A binder for this site on a PfkB family carbohydrate kinase from Thiolapillus sp. has to solve a mixed chemical problem. Aliphatic and aromatic side chains on the target's helices and strands lie close to acids, bases and amides, so covering the oily surface risks taking water from polar groups that then need new partners.

Target sequence: MSSILAVGIATLDIVNTLASYPREDEEVRALAQSRVRGGNATNTLVILSQLGHHCSWAGVLPREPDSQVVLDDLDRYRVDITAVQRPVSGKLPTSYISLSAETGSRTIVHYRDLPEYDFDVFDALDLSRYDWLHFEGRNIGELGSMLEKARQAGVPCSLEAEKPREGIENLFDLPDVLLFSRAYVRQKGFQACLRPRDRFWDIPGPKIDSAFDNLFVPQPSWSPSTTQQLRKLVAAPYLAPNDWT

Starting binder, a 92-residue minibinder: DKKKKVKIVAQIILAKLLSAIYSNEGKLPLASEELIEAGFDMEELIKIIQEKFEGLTITESLEEDDDDDDTTISITITDDKGKEYSATVIVD

Predicted complex (target, then binder):
Amino acid sequence: MSSILAVGIATLDIVNTLASYPREDEEVRALAQSRVRGGNATNTLVILSQLGHHCSWAGVLPREPDSQVVLDDLDRYRVDITAVQRPVSGKLPTSYISLSAETGSRTIVHYRDLPEYDFDVFDALDLSRYDWLHFEGRNIGELGSMLEKARQAGVPCSLEAEKPREGIENLFDLPDVLLFSRAYVRQKGFQACLRPRDRFWDIPGPKIDSAFDNLFVPQPSWSPSTTQQLRKLVAAPYLAPNDWT
Amino acid sequence: DKKKKVKIVAQIILAKLLSAIYSNEGKLPLASEELIEAGFDMEELIKIIQEKFEGLTITESLEEDDDDDDTTISITITDDKGKEYSATVIVD
Repeated sequence: MSSILAVGIATLDIVNTLASYPREDEEVRALAQSRVRGGNATNTLVILSQLGHHCSWAGVLPREPDSQVVLDDLDRYRVDITAVQRPVSGKLPTSYISLSAETGSRTIVHYRDLPEYDFDVFDALDLSRYDWLHFEGRNIGELGSMLEKARQAGVPCSLEAEKPREGIENLFDLPDVLLFSRAYVRQKGFQACLRPRDRFWDIPGPKIDSAFDNLFVPQPSWSPSTTQQLRKLVAAPYLAPNDWT
Repeated sequence: DKKKKVKIVAQIILAKLLSAIYSNEGKLPLASEELIEAGFDMEELIKIIQEKFEGLTITESLEEDDDDDDTTISITITDDKGKEYSATVIVD
């Protein structure tokens, strides 16, 4: 069993399953609706808790009625929330999702009115309690301070880069592990996903299949002395993704 | 130690890939008791997950570089529609 803290957001995801997407000005009846907790960090924590790890969430959860969905779900899966800020105002980040039964695709309307997790709150945490820290790639200015504190405390960490937020590449030398969404790699290219210290290597990246979203393609973390291992991964026929991925 | 770090990373990668597959759920649609009984044995976890989830194929490989003490972790999950979710990470 490992003790894992993740810094990131929780959401309320309201999913309406539709036969097909409505036209503008059209009213349609959903086939089904669900109201579920979402958020990349808290999804990861719940699954890690189900795998038997001790999981803690560091984030912001406002004192408003919709937050009960998050509280109930995290309690059910034994995710520790003692590191969470509970402001009296603000709105739980909410995703309104239209899921098309016809195509299997989704559209998402996201609403957010909530501050990000503050470094001063993170700085007060006893990081020696954790075996691992996981960070969403958001709030880049304060995230840099959090990553530096984790490094100074000697606690290994991971950073998830889903969106190419400004300045995030400057942080890539700090974490032990980098995780990238497929969309990030497609938009920025594989070379931009390398740590600054590794970018002098002219390494052909993997081919990303454009047919599917929501894959994470971690950037390899390596030094020049690991070049043989990286060449084995990169030199696989990148037109044949089974050998690369 | 290094072995513990590699095991934690493998579990984080597994959780991230499963999270992408079950993103509408935010959880595995399983009772936790079976998964907890496997402990942190990746071979046993993969077996249980594949038995309980129709059409998932999960492959893990670990390769070590003796020169740098680096470990490369690769995990691929293929769903019942043939879509691949994969990650490759080098752990220093």

The binder lays its first helix across the site, flanked by a long loop and its third strand. All structures and effects described here are computed, not measured. Each variant adds mutations to the template, the best binder so far.

## Variant 1

Binder Gln11, hydrogen-bonded to target His53, goes to Met, and Asp68, bonded to target Ser223 and Ser225, to Asn. Leu56 to Met and Ala87 to Lys change residues without steady contacts. This variant may well bind more tightly, the model predicts, and it becomes the template.

Met11 and Asn68 give up those bonds, but in a shifted pose Lys87 bonds to the backbone of target Phe180, and binder Lys16 gains bonds to target Asn40 and His134. These polar anchors may outweigh the losses.

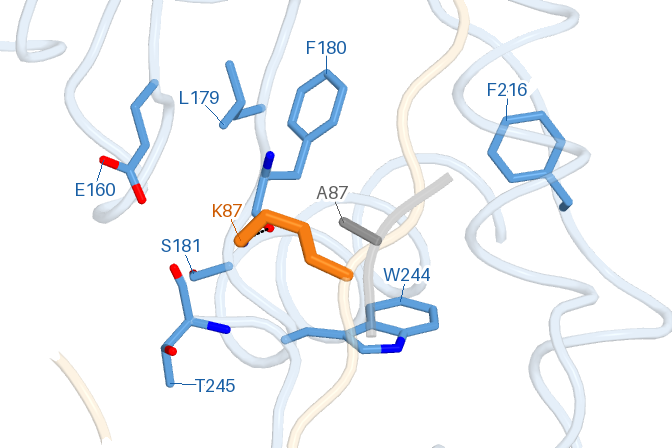
Ala87 to Lys near target Leu179 and Phe180, with the old side chain gray, the new one orange and target residues blue. Here and below, any dashes link polar atoms that lie close in one sampled model; the text follows the consensus of the predictions, so the two can differ.

## Variant 2

Leu28, whose backbone bonds to target Gln50, goes to Lys, and Ile36, resting on target Gly52, to Val. Glu84 to Ala and Val91 to Ala alter strand positions with little or no contact. Modelled binding moves downward.

The pose shifts, Lys28 disengages, Val36 only grazes Gln50, and the binder's loop releases target Arg37, Tyr77 and Arg106. Less nonpolar bulk may leave that loop poorly seated.

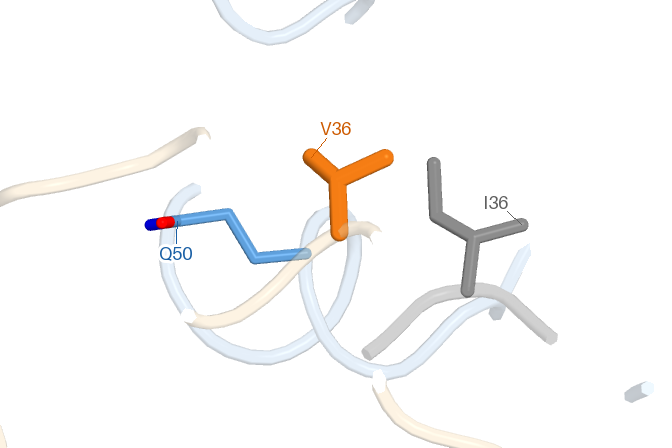
Ile36 to Val beside target Gln50, with the old binder overlaid on the new pose.

## Variant 3

Ile8 to Val shortens a side chain lying on target Ser2 and Trp132, and Phe40 to Ser removes a ring covering target Met1, Ser2 and His53. Leu28 to Glu, at the Gln50 contact, and Asp65 to Lys, off the interface, accompany them. Predicted engagement is reduced.

Val8 keeps only Trp132, Glu28 loses contact, and Ser40 bonds to the Met1 backbone. That bond probably cannot repay the lost nonpolar cover.

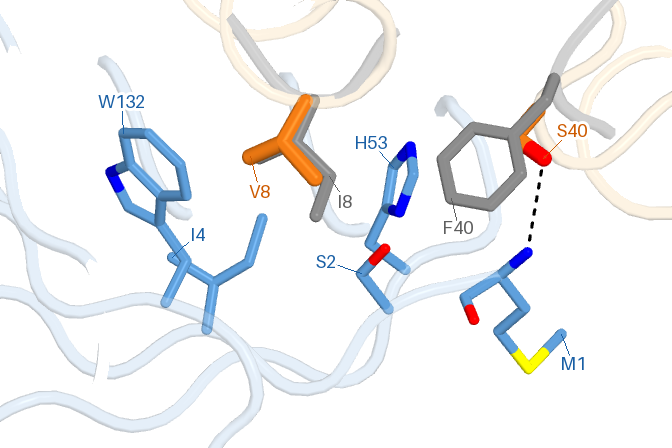
Ile8 to Val and Phe40 to Ser near target Met1, Ser2, His53 and Trp132.

## Variant 4

Ala15, against target Ile47 and Leu48, goes to Asn. Leu30 to Tyr and Lys87 to Glu change residues bonded to target Gln50 and Phe180, respectively. Expected affinity falls sharply.

The model finds no reliable pose. Asn would press an amide against hydrocarbon, and Glu cannot donate lysine's hydrogen bond, so either could contribute.

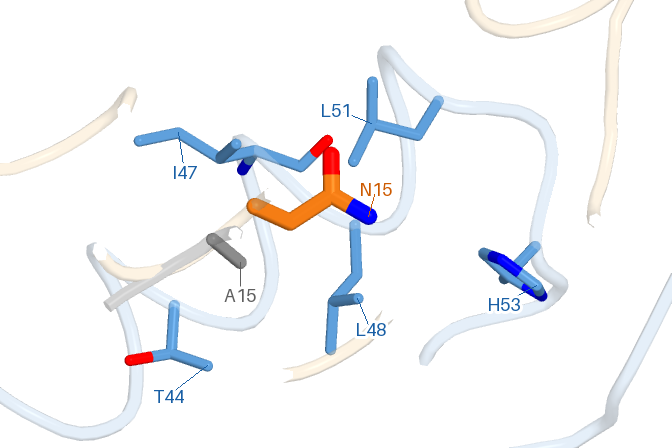
Ala15 to Asn, overlaid on the template's pose near target Ile47 and Leu48.

## Variant 5

Ile12, on target Trp132, goes to Met, and Ala15, on target Ile47 and Leu48, to Lys. The Phe180 partner Lys87 goes to Arg, and the unengaged Glu84 to Asn. This variant is predicted to bind far less tightly.

Its placement is uncertain. Arg can still donate hydrogen bonds, so suspicion falls more on a long, charged side chain where a methyl group fitted.

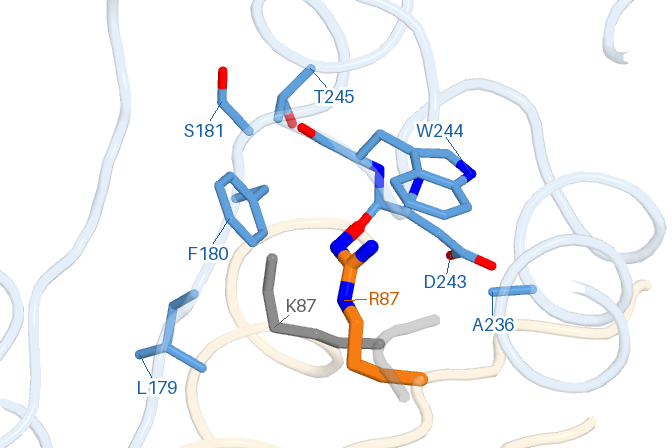
Lys87 to Arg near target Leu179, Phe180 and Ser181.

## Variant 6

Ile12 to Ala trims the side chain on target Trp132, while Lys83 to Arg and Glu84 to Lys change residues without steady partners. Per the model, binding moves steeply downward.

No convincing complex forms. Only Ile12 touched the target steadily, so lost packing against the indole ring is the simplest inference.

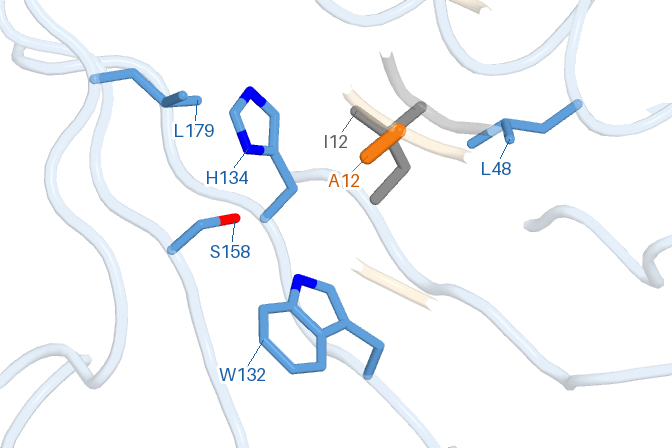
Ile12 to Ala near target Leu48, Trp132 and Leu179.

## Variant 7

Lys16 to Arg replaces an amine that bonds to target Asn40, Thr44 and His134 and pairs with target Glu160. Leu35, on target Leu51, goes to Ile, and Ile90, on target Gln229 and Lys232, to Val. The predicted effect is weaker engagement.

Ile35 and Val90 retain their partners. Arg16 keeps the salt bridge but loses the other hydrogen bonds, suggesting that a flat guanidinium fits less well than a compact amine.

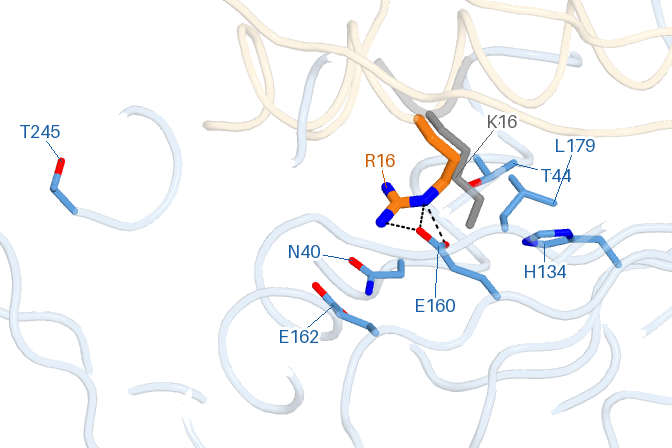
Lys16 to Arg among target Asn40, Thr44, His134 and Glu160.

## Variant 8

Gly39 to Leu and Glu84 to Phe enlarge unengaged residues. Ile90, on target Gln229 and Lys232, goes to Val, and Asp92, bonded to target Ser225, to Glu. Computed affinity drops greatly.

Phe84 finds target Leu239 and Glu92 pairs with target Arg197, but the pose shifts, Val90 detaches and the binder's loop releases target Arg106. New peripheral contacts apparently fail to compensate.

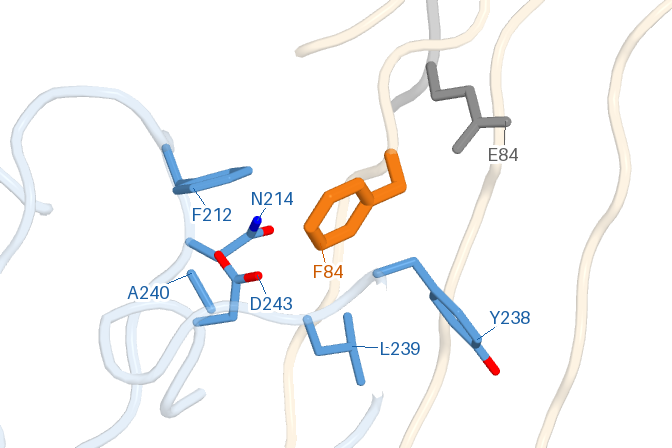
Glu84 to Phe near target Tyr238 and Leu239.

## Variant 9

Ile8 to Phe, Val9 to Met and Ile12 to Leu reshape the helix face on target Trp132. Gly26, whose backbone bonds to target Arg37, goes to His. The model suggests that this variant may well bind less tightly.

Phe8 and Met9 still touch Trp132, Leu12 moves to target Leu179, and His26 bonds to target Asn43. Binder Lys4 loses its salt bridge to target Asp131 as the pose shifts. Shape seems to matter as well as hydrophobicity.

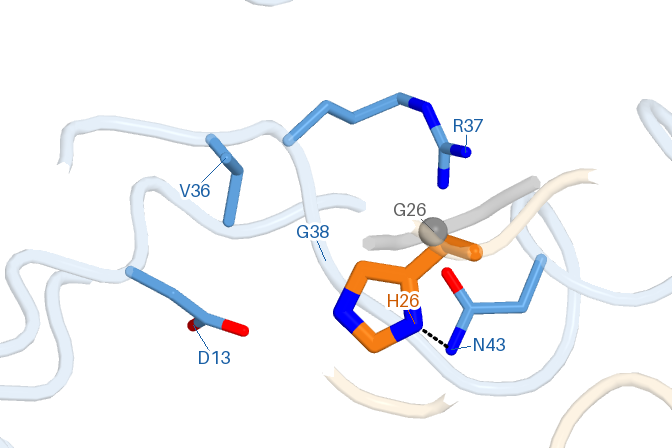
Gly26 to His near target Arg37 and Asn43.

## Variant 10

Lys27, lying on target Tyr77, goes to Phe. Leu17, without a steady contact, goes to Trp, and Leu45, grazing target Leu51, to Gln. Modelled binding moves far downward.

No dependable pose emerges, and the old contacts hardly explain why. The two leucines may support the binder's own fold.

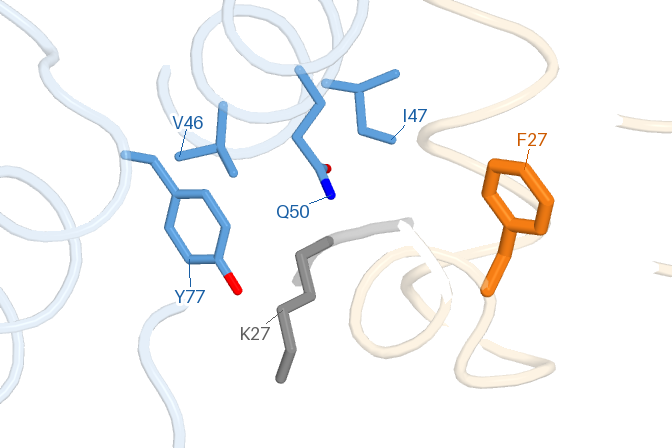
Lys27 to Phe, overlaid on the template's pose near target Ile47 and Tyr77.

## Variant 11

Ile8, on target Ser2 and Trp132, goes to Ala, and Ala15, on target Ile47 and Leu48, to Leu. Lys87 to Ile removes the donor to target Phe180, and Ser86 to His changes an unengaged residue. Predicted engagement is greatly reduced.

The model cannot place this binder confidently. Leu matches the oily surroundings of position 15, so any trouble there is probably one of size, though the other mutations could suffice.

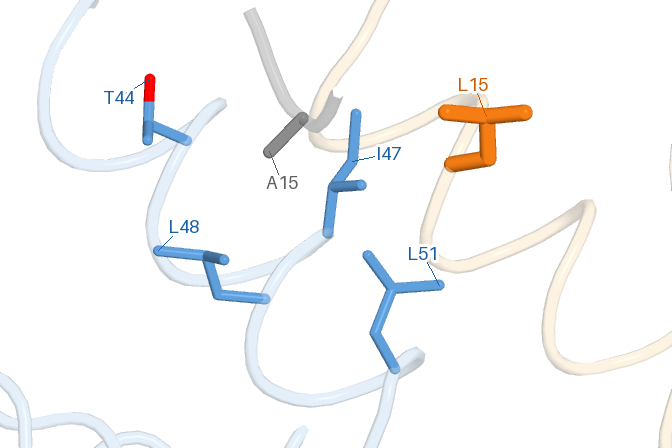
Ala15 to Leu, overlaid on the template's pose near target Ile47, Leu48 and Leu51.

## Variant 12

Lys16, in its polar cluster around target Glu160, goes to Arg, alongside Glu84 to Asp and Tyr85 to Arg, neither at a steady contact. Expected affinity falls markedly.

Arg16 again keeps the salt bridge without the surrounding hydrogen bonds, and the pose shifts. The loss exceeds that of variant 7, perhaps because replacing Tyr85 also unsettles the binder's strand.

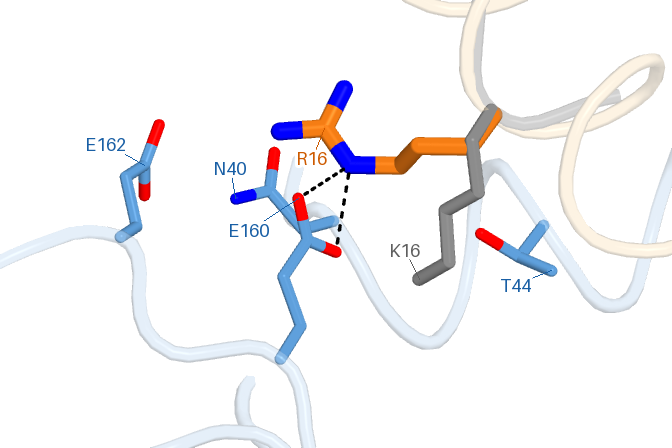
Lys16 to Arg near target Asn40, Thr44 and Glu160, with the old binder overlaid on the new pose.

## Variant 13

Leu28 and Leu30, both bonded through their backbones to target Gln50, go to Met. Leu35, on target Leu51, goes to Val, and Phe40, on target Met1, Ser2 and His53, to Ile. This variant is predicted to bind less tightly.

Val35 keeps Leu51 and Met28 touches target Ile47, but both Gln50 bonds disappear and Ile40 holds only His53. Even conservative mutations appear able to unseat this loop.

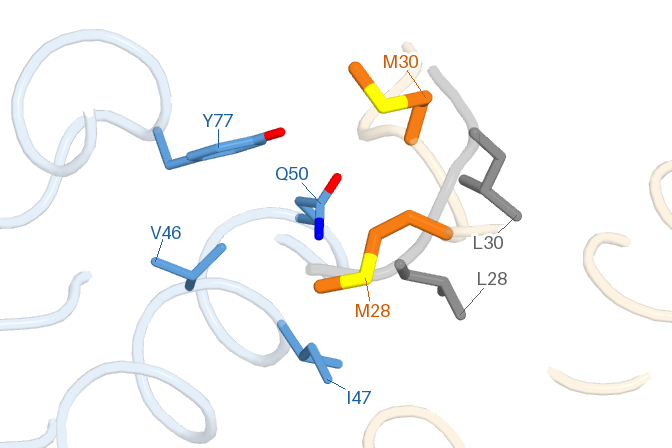
Leu28 to Met and Leu30 to Met near target Ile47, Gln50 and Tyr77.

## Variant 14

Lys5, which lies on target Trp132 and Pro156 and pairs with target Asp176, goes to Tyr. Ala15 to Pro and Leu28 to Lys alter contacts with the target's Ile47–Gln50 stretch, and Gly39 to Leu an unengaged position. Per the model, binding moves sharply downward.

No pose is credible. Tyr cannot form the salt bridge, and proline, lacking a backbone NH, probably distorts the helix.

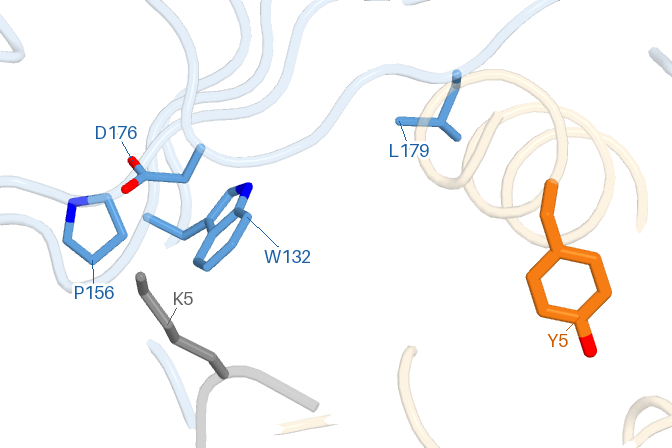
Lys5 to Tyr, overlaid on the template's pose near target Trp132, Pro156 and Asp176.

## Variant 15

Ile8, on target Ser2 and Trp132, goes to Val, with Leu17 to Ala and Lys83 to Arg at positions lacking steady contacts. The computed effect is much weaker engagement.

Val8 loses Ser2 and Arg83 reaches target Pro241 in a shifted pose. These modest changes explain little; as in variant 10, Leu17 may matter within the binder.

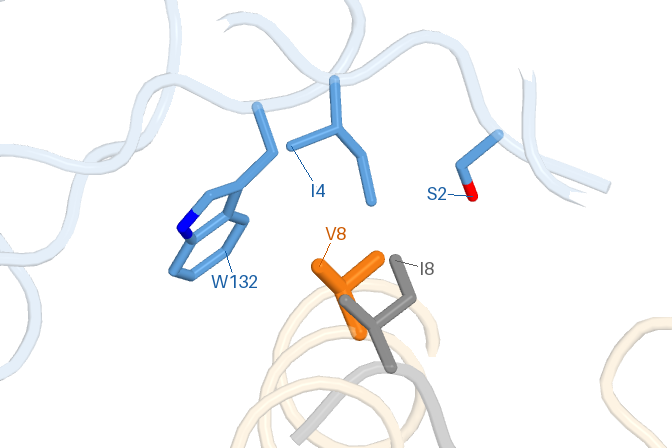
Ile8 to Val near target Ser2, Ile4 and Trp132.

## Variant 16

Lys16, the partner of target Glu160, goes to His. Leu45, grazing target Leu51, goes to Ile, and Thr88, on target Leu233, to Val. Predicted affinity falls steeply.

Ile45 and Val88 make only glancing contact, and His16 merely rests on target Thr44. Shorter and mostly neutral, histidine loses both the salt bridge and the hydrogen bonds, a likely cause.

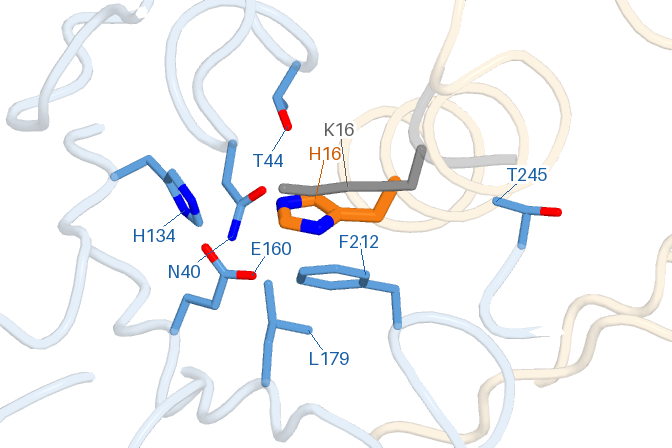
Lys16 to His among target Asn40, Thr44, His134 and Glu160.

## Variant 17

Lys27, on target Tyr77, goes to Leu, and Phe40, on target Met1, Ser2 and His53, to Lys. Lys87, bonded to target Phe180, returns to Ala, and the unengaged Met56 to Leu. By the model, this variant may well bind less tightly.

Leu27 moves to target Ile47, while Lys40 and Ala87 make no steady contact. Binder Lys16 also loses the bonds it gained in variant 1, hinting that the lysines at 16 and 87 favor the same pose.

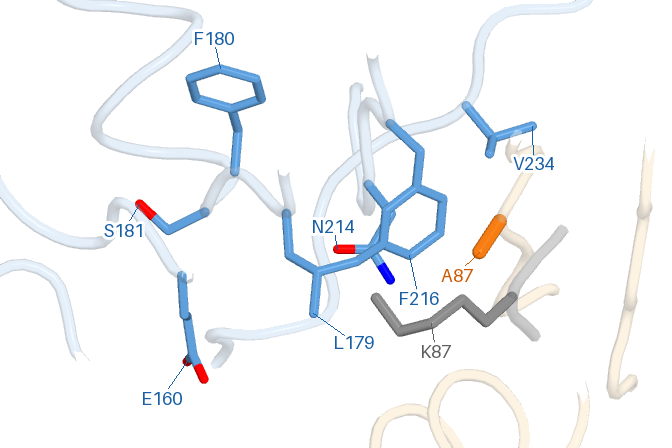
Lys87 to Ala near target Glu160, Leu179 and Phe180.

## Variant 18

Lys27, on target Tyr77, goes to Arg, Leu35, on target Leu51, to Tyr, and the unengaged Glu84 to Gln. Modelled binding moves upward, and this variant becomes the template.

Arg27 both packs against Tyr77 and hydrogen-bonds to it, Tyr35 spreads over target Ser49, Gln50 and Arg78, and Gln84 brushes target Tyr238 and Asp243. Binder Ile36 gains a backbone bond to Gln50 as Leu30 loses one. Side chains combining a flat surface with polar groups plausibly suit this rim, though no mutation is tested alone.

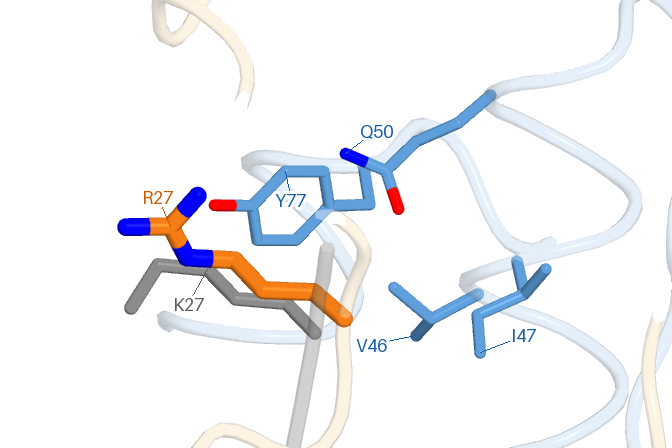
Lys27 to Arg near target Gln50 and Tyr77.

## The resulting design

The best binder is variant 18, which also carries all the mutations of variant 1. Its modelled interface is confident, and it is predicted to bind far better than the starting design.

Final sequence: DKKKKVKIVAMIILAKLLSAIYSNEGRLPLASEEYIEAGFDMEELIKIIQEKFEGMTITESLEEDDDNDDTTISITITDDKGKQYSKTVIVD

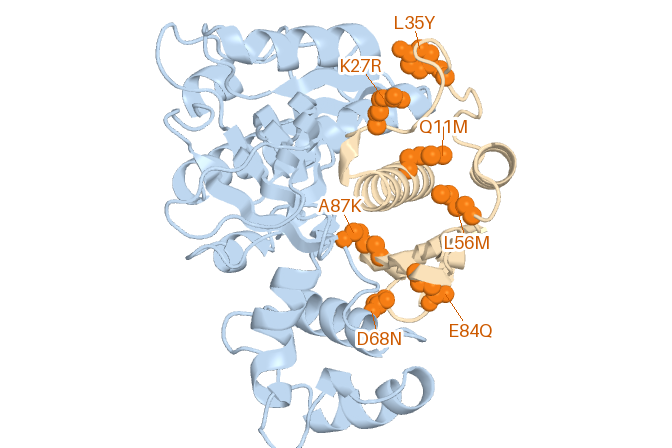
The final complex, with the target pale blue, the binder pale orange and side chains that differ from the start as orange spheres.

Because mutations come in groups, preferences at single positions remain inferences. On the binder's first helix, the predictions favor branched aliphatic Ile8, Val9 and Ile12 against target Trp132, and a small Ala15 against target Ile47 and Leu48. They favor lysine at 16, over Arg or His, for the polar cluster around target Glu160. Binder Lys4 and Lys5 complement target Asp131 and Asp176, and Lys87 supplies a donor to the backbone of target Phe180.

In the binder's loop, the predictions favor Arg27 at target Tyr77, Leu28 and Tyr35 around target Gln50, and an aromatic Phe40 over target Met1 and His53. They argue against enlarging Ala15, reshaping the packing on Trp132, giving up the anchoring lysines, or replacing the binder's Leu17 simply because it makes no steady contact with the target.